Reading a NifU surface through a nanobody's swaps

A methionine stands out on this patch of the target. Most of its neighbors are polar or charged, yet here is a long, greasy, flexible side chain that invites something equally water-shy to cover it. Around it lie glutamines that can hydrogen bond and acidic residues that can attract positive charge. A binder for this site has to satisfy all three kinds of neighbor at once.

The target is the N-terminal domain of a NifU protein from Mycoplasmopsis, part of the NIF system that assembles iron-sulfur clusters. The binder is a nanobody, a single antibody domain that reaches its target mainly through three loops, CDR1, CDR2 and CDR3. The structures and the effects on binding described here all come from a prediction model, not from laboratory measurement, and whether any of these designs really binds is unknown. Residues are numbered sequentially along each chain as shown.

Target sequence: MSYNDAEKRDIIMSHYLKPKFKNLNLEEMGVEKFGESCSDYLKFSYQVENNTIKNLIFNGNGCAFFLASTDLLCEKLNSMTIEQSQQFIEVYEKFLQGIEITEDEKTTLGKLAVFDNVKKHHNRLNCCTMLTKPLKNELFNK

Starting nanobody: EVQLVESGGGLVQAGGSLRLSCVASGITKFSAFVAWYRQPPGNERDWVATIIGSRTSYADSVKGRFTVSRDNAKNTLYLQMNSLEPEDTATYYCWDFVSDIWGQGTLVTVSS

Co-folded model of the target and the binder:
Amino acid sequence: MSYNDAEKRDIIMSHYLKPKFKNLNLEEMGVEKFGESCSDYLKFSYQVENNTIKNLIFNGNGCAFFLASTDLLCEKLNSMTIEQSQQFIEVYEKFLQGIEITEDEKTTLGKLAVFDNVKKHHNRLNCCTMLTKPLKNELFNK
Amino acid sequence: EVQLVESGGGLVQAGGSLRLSCVASGITKFSAFVAWYRQPPGNERDWVATIIGSRTSYADSVKGRFTVSRDNAKNTLYLQMNSLEPEDTATYYCWDFVSDIWGQGTLVTVSS
């Protein structure tokens, strides 16, 4: 599914202004990551129960691409097993880099497919991977 | 209403094989992200196998014995289970990630 420019802006702005998985109380605990831009900052936490990601939440500040993509990623990754999340993140990162994925794979991304033109914009690409990079280290580096 | 219907369960001797099927009914087709889970008696649902696009993955306990596949023309997901062990006894469920719909389950009992 493809989104027109107005739809992309609406989706990005809604998840930037009213994120579902942002929790201001994360300041004392969680995994921290600073972006290559000095304005981007991420803290996140999660639980793993029965090999399944639970309660993935974040706090931070940065651009709309960072906040919206992180909120949408939390929405998708919660309820996935570790193995499912690894496969999903691979599809997402290929998509961001402009590496070919199938239309069926693109539908699994849902609203994350709004970030379809970030490979040419280094800062936007970095913003959209702020969560996935440290999460891969936490979950898959075994 | 969309339903997922598993079939192919039954009683089988250890070392035997079964092939499970899951058919999506209604107007919705299986998405690119589908999985099999199982619930052993008295335990929580455990992940078994996943297809995302062209890639498959398996729980360590079933690798080399189970194969997940799909037939898009028949809108059917399959689980081929070989070299079955008593520990494989469970109700097996299929799941579609995009719709978040589960089947009702099919019971597999492996006797020693």

The methionine is the target's M80. In the starting model, the binder's F33 (CDR1) and F97 (CDR3) both lie against it. F33 also covers the target's Q84, which hydrogen bonds with the binder's Y37 and T50. Further along, I52 rests on Q87, S57 hydrogen bonds to Q87, and R55 forms a salt bridge with E90. A32 sits against D104, V98 against T108, F97 also against K76, and the framework residue W47 against T81 and E83. Each round below changes the working design, which is the best one found so far.

What should we expect from A32N, a swap in CDR1 where a small alanine sits against the target's D104? The calculation disfavors it, and the working design keeps A32. The model can't place the asparagine version with confidence, so there are no new contacts to read. Asparagine is larger and more polar than alanine, and the likely problem is that it doesn't fit where a small side chain did.

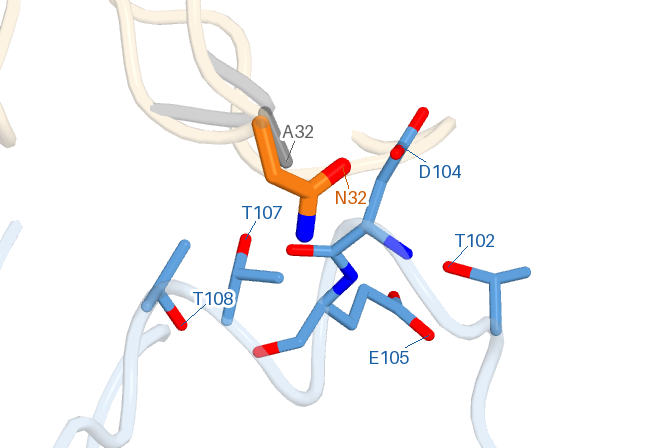
Close-up of A32N laid onto the earlier design's pose, with the old side chain in gray, the new one in orange and the target's T102, D104, E105, T107 and T108 in blue. Throughout, dashed lines are the polar contacts of just the one model drawn; the text goes by what most predictions agree on, which may be fewer bonds.

Nearby in CDR1, A35 only grazes the target's Q84. Does A35S, which adds a single hydroxyl, help or hurt? It is expected to hurt, so A35 stays. Again the model gives no trustworthy placement. So light a contact doesn't explain the loss; perhaps this spot simply has little tolerance for added polarity.

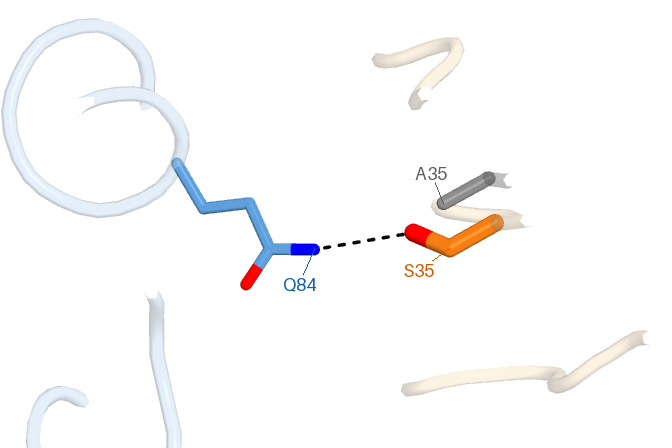
Close-up of A35S, with the target's Q84 drawn.

Now consider S54T in CDR2. The serine comes no closer than a faint touch on the target's E105, and threonine keeps the hydroxyl while adding a methyl group. Which way does it go? Neither: the swap is predicted to be neutral, and S54 remains in the working design. T54 makes the same faint touch on E105, so the extra methyl seems to find nothing to rest against.

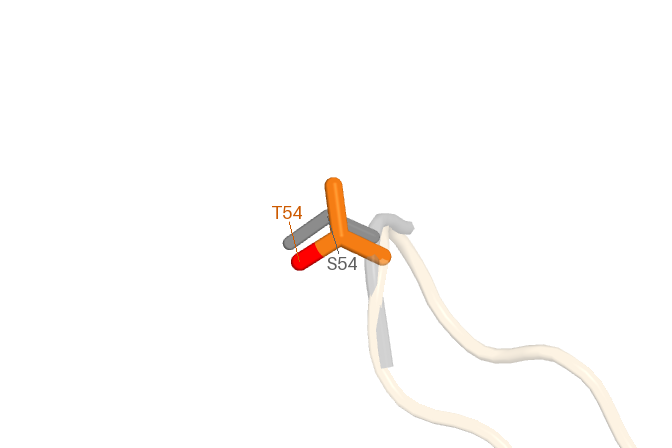
Close-up of S54T, where no target residue is close enough to be drawn.

R55, also in CDR2, holds a salt bridge with the target's E90. If R55K trades one positive side chain for another, does anything change? The lysine version is a better predicted binder and becomes the working design. K55 keeps the salt bridge with E90, although it also sits near the target's K94, a like charge that should be mildly unwelcome. The listed contacts therefore don't explain the gain. They show only that lysine can do arginine's job here.

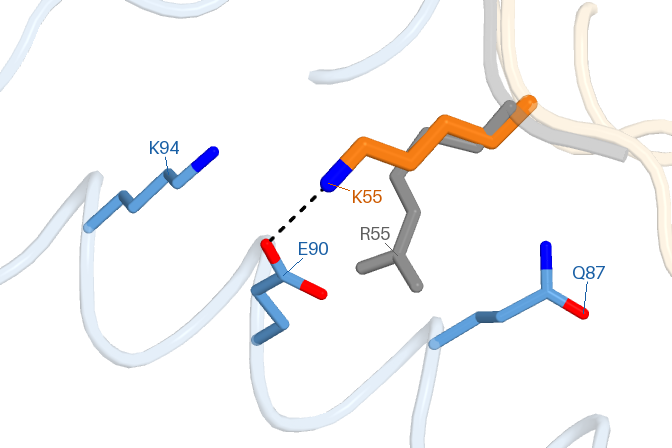
Close-up of R55K, with the target's Q87, E90 and K94 drawn.

With K55 in place, return to position 54. S54 now has no steady contact with the target, so can S54G remove its side chain at no cost? No: the glycine version is a poorer predicted binder, and S54 stays. G54 has no steady contact either, so the interface offers no explanation. When a residue that touches nothing still matters to the prediction, the cause may lie in the loop itself, but nothing here shows that.

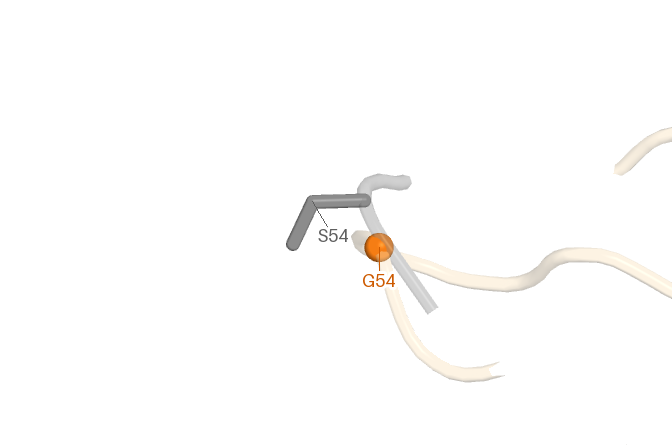
Close-up of S54G, where no target residue is close enough to be drawn.

S57, near the end of CDR2, hydrogen bonds to the target's Q87. What would S57R do, putting a long, positively charged side chain in place of a short polar one? It is predicted to weaken binding by a large margin, and S57 is kept. The model finds no reliable placement for R57. The likely reason is size: arginine needs far more room than serine does.

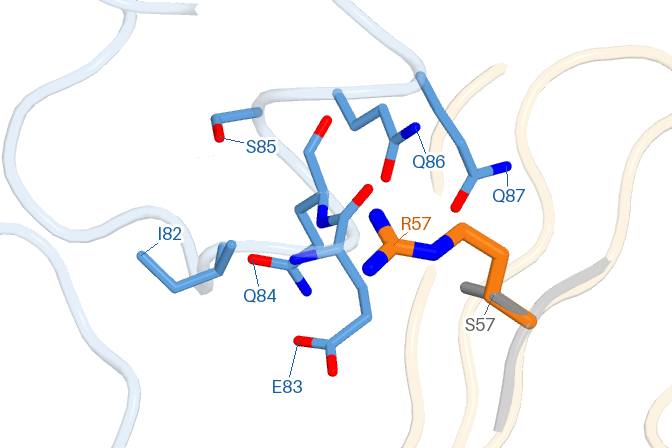
Close-up of S57R laid onto the earlier design's pose, with the target's I82, E83, Q84, S85, Q86 and Q87 drawn.

The next round makes three swaps together, F30L/S54G/F97Y. F30 in CDR1 and S54 in CDR2 have no steady contact with the target, while F97 in CDR3 lies against K76 and M80. How does the combination fare? The calculation favors it, and all three swaps are carried forward. L30 and G54 still touch nothing steadily. Y97 stays against K76 and M80, and its side chain adds a hydrogen bond to the backbone of K76. That bond is a plausible contributor, since tyrosine is phenylalanine plus a hydroxyl, but the swaps came as a set and the gain can't be assigned to any one of them.

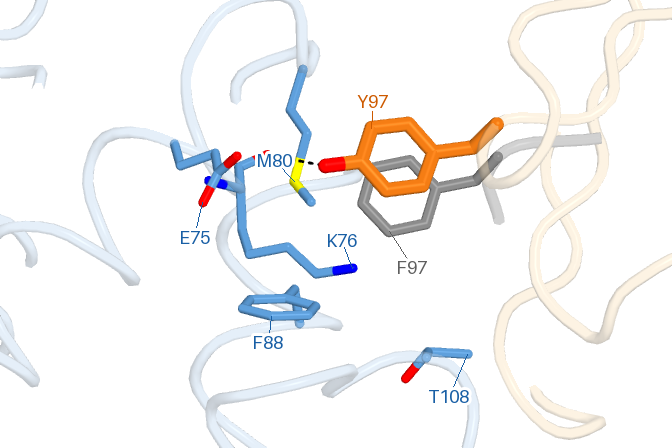
Close-up of F97Y, with the target's E75, K76, M80, F88 and T108 drawn.

If Y97 works partly by being greasy, would another greasy residue serve? Y97L tests this, replacing a side chain that covers K76 and M80 and hydrogen bonds to the backbone of K76. The swap is predicted to be strongly deleterious, and Y97 stays. No confident placement of L97 emerges. Leucine is hydrophobic but has neither a ring nor a hydroxyl. Since phenylalanine also had a place here in earlier working designs, the ring looks like the feature most likely to be missed.

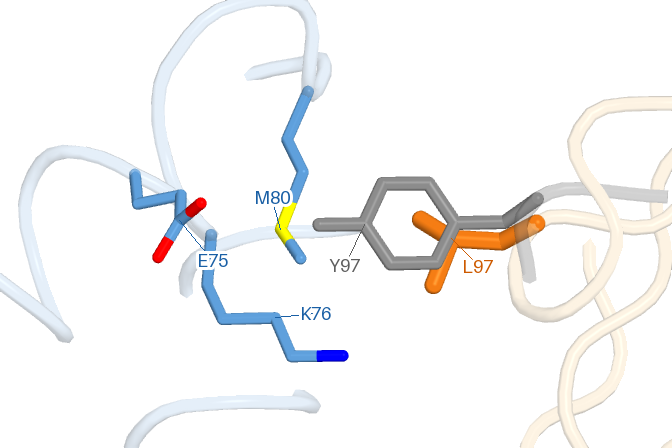
Close-up of Y97L, with the target's E75, K76 and M80 drawn.

T50 in CDR2 both hydrogen bonds to the target's Q84 and rests against it. T50S keeps the hydroxyl and drops only a methyl group. Is so small a trim harmless? Not by this calculation, which strongly disfavors it, and T50 is retained. The model loses its confident placement. Because serine could still hydrogen bond, the missing methyl, which helps fill space beside Q84, is the natural suspect.

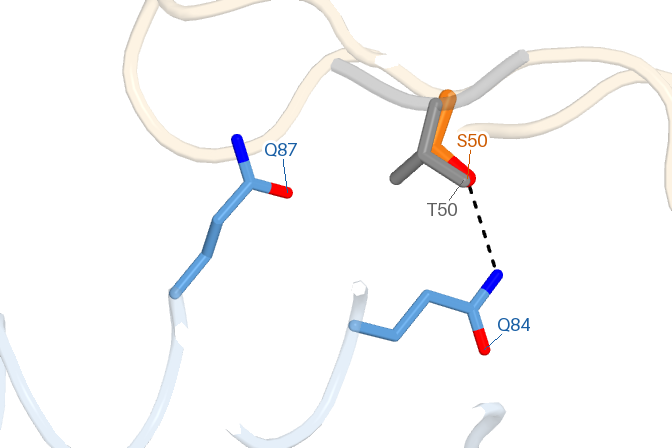
Close-up of T50S, with the target's Q84 and Q87 drawn.

F33 in CDR1 covers the target's M80 and Q84. What becomes of the design under F33N, which replaces an aromatic ring with a compact polar group? It is expected to hurt badly, and F33 stays. N33 gets no dependable placement. Asparagine is a poor partner for a greasy methionine, which probably accounts for much of the loss.

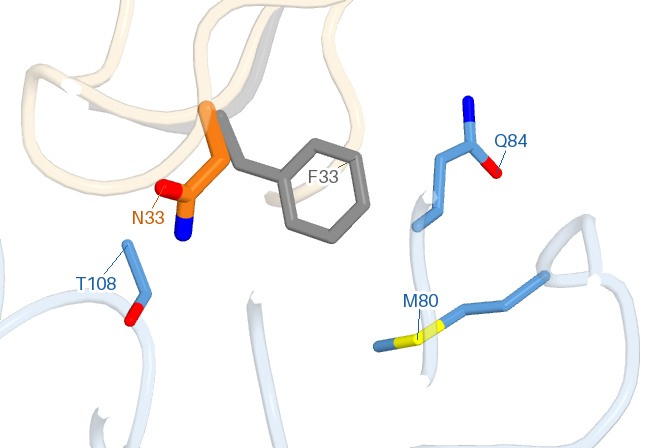
Close-up of F33N laid onto the earlier design's pose, with the target's M80, Q84 and T108 drawn.

I52 in CDR2 rests on the target's Q84 and Q87. Isoleucine and leucine have the same atoms, branched differently, so can I52L matter? It is predicted to strengthen binding, and L52 joins the working design. L52 now lies against Q87, F88 and V91, and its backbone hydrogen bonds to Q87. Elsewhere, K29 gains a salt bridge with D104, A32 also reaches E105, and S57 also rests on E83, while Y97 gives up its contacts with K76 and keeps M80. The likeliest reason is that leucine's shape lets it reach the hydrophobic F88 and V91, though the wider rearrangement may contribute too.

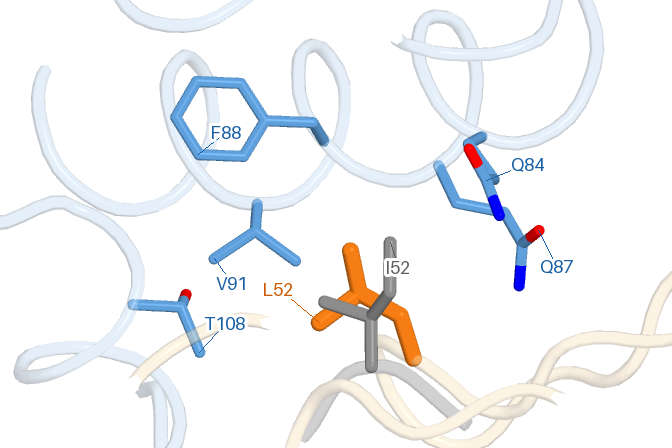
Close-up of I52L, with the target's Q84, Q87, F88, V91 and T108 drawn.

Another triple follows: A32R/A35S/G54F. In the working design A32 sits against the target's D104 and E105, while A35 grazes Q84 and G54 grazes E105. Arginine should be drawn to those acids, so does the set pay off? It is a far poorer predicted binder, and none of the three is kept. No trustworthy placement survives. A35S was already disfavored alone in an earlier background, but this round can't divide the blame. It does suggest that opposite charge at position 32 isn't enough to rescue the set.

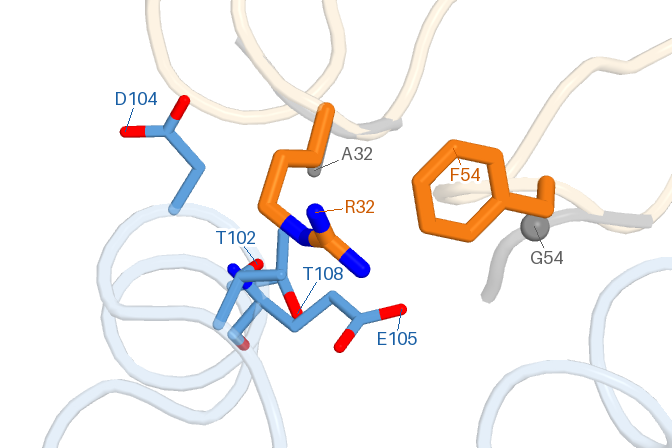
Close-up of A32R and G54F laid onto the earlier design's pose, with the target's T102, D104, E105 and T108 drawn.

Back at F33, still covering M80 and Q84, what about F33T? Threonine is small like asparagine but carries a methyl group. The calculation strongly disfavors this swap too, and F33 holds its place. T33 has no confident placement. One methyl is probably far too little to replace the broad greasy face of a ring.

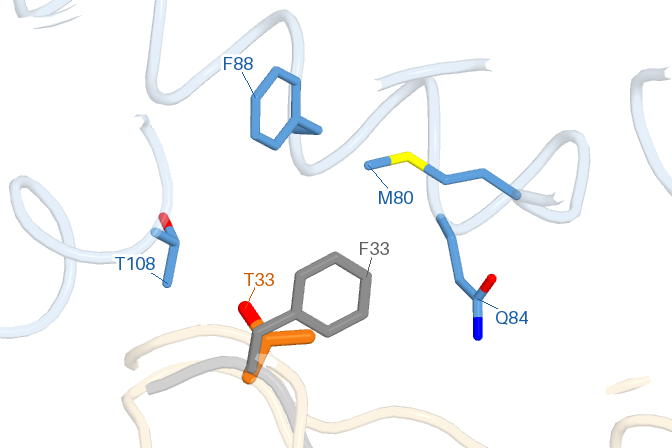
Close-up of F33T laid onto the earlier design's pose, with the target's M80, Q84, F88 and T108 drawn.

G54 entered the working design as part of a set. Now that L52 is present, does G54S, which restores the original serine, make a difference? G54 only skims the target's E105. The swap is predicted to be neutral, so G54 stays. S54 skims E105 in the same way, and L52 loses its contact with V91. That loss seems to carry little weight in the prediction, and the contacts don't say why serine and glycine come out level here when they did not before.

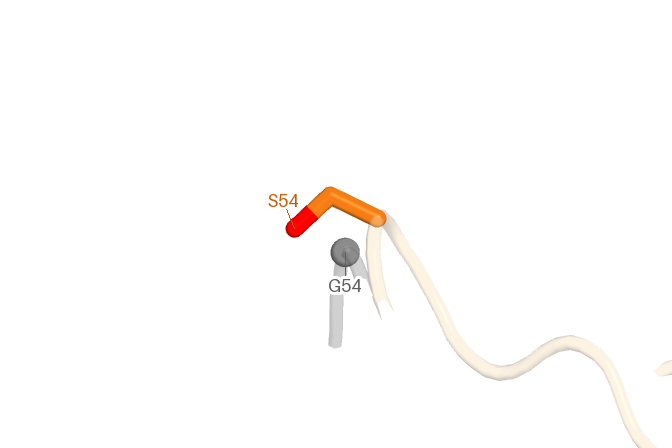
Close-up of G54S, where no target residue is close enough to be drawn.

Consider, too, A32S/F33Y/G54L. A32 lies against D104 and E105, F33 against M80 and Q84, and G54 only brushes E105. Tyrosine keeps the ring at position 33, serine is only slightly larger than alanine, and leucine adds bulk at 54. Is the set tolerated? It is predicted to be strongly deleterious, and the working design is unchanged. The model can't settle any of the three new side chains. With three swaps at once, the cause stays open; a hydroxyl facing greasy M80 is one possibility.

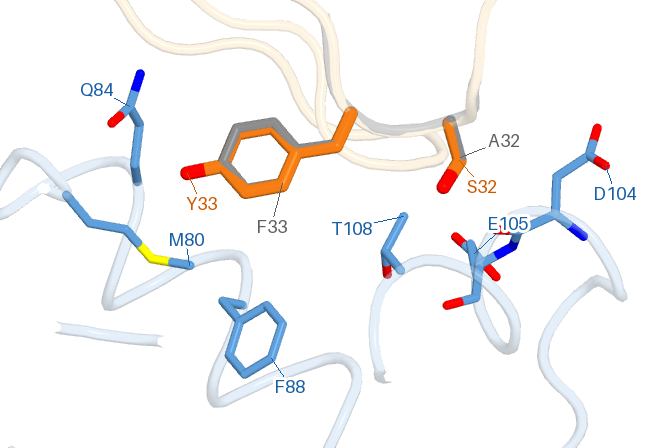
Close-up of F33Y and A32S laid onto the earlier design's pose, with the target's M80, Q84, F88, D104, E105 and T108 drawn.

The overall best is therefore the design reached with I52L, which also carries R55K, F30L, S54G and F97Y. It is a far better predicted binder than the starting nanobody, and its modelled interface is confident.

Final nanobody: EVQLVESGGGLVQAGGSLRLSCVASGITKLSAFVAWYRQPPGNERDWVATILGGKTSYADSVKGRFTVSRDNAKNTLYLQMNSLEPEDTATYYCWDYVSDIWGQGTLVTVSS

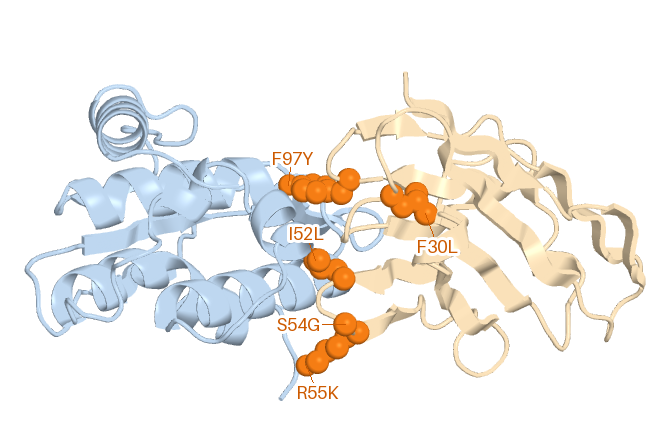
The whole final complex, with the target in pale blue, the binder in pale orange and the side chains that differ from the start shown as orange spheres.

What does this target want from a binder, as far as the predictions go? They favor an aromatic ring at each of two positions around M80. At 33, phenylalanine is the safe choice: asparagine and threonine each fail alone, and tyrosine fails only in a set, so its own effect is unknown. At 97, tyrosine is in the best design and phenylalanine in the earlier ones, while leucine is strongly disfavored.

Along the glutamines, the predictions favor threonine at 50, where even serine falls short, and a small polar serine at 57, where arginine fares badly. At 52 they favor leucine, which reaches F88 and V91. At 55 a positive charge facing E90 suits the site, with lysine preferred to arginine.

Near D104 and E105, small alanine is the best choice seen at 32. Asparagine is disfavored alone, while arginine and serine were tried only in failing sets. Alanine is also preferred at 35, where serine is disfavored. Position 54 is less clear: serine, threonine and glycine can all be accommodated in some backgrounds, while phenylalanine and leucine appear only in sets that fail. Y37, W47 and V98 also touch the target in the final model, but no swap tests them, so keeping them is caution rather than a lesson.

The predictions advise against trading either ring for a small or merely greasy side chain, crowding position 57, or trimming T50.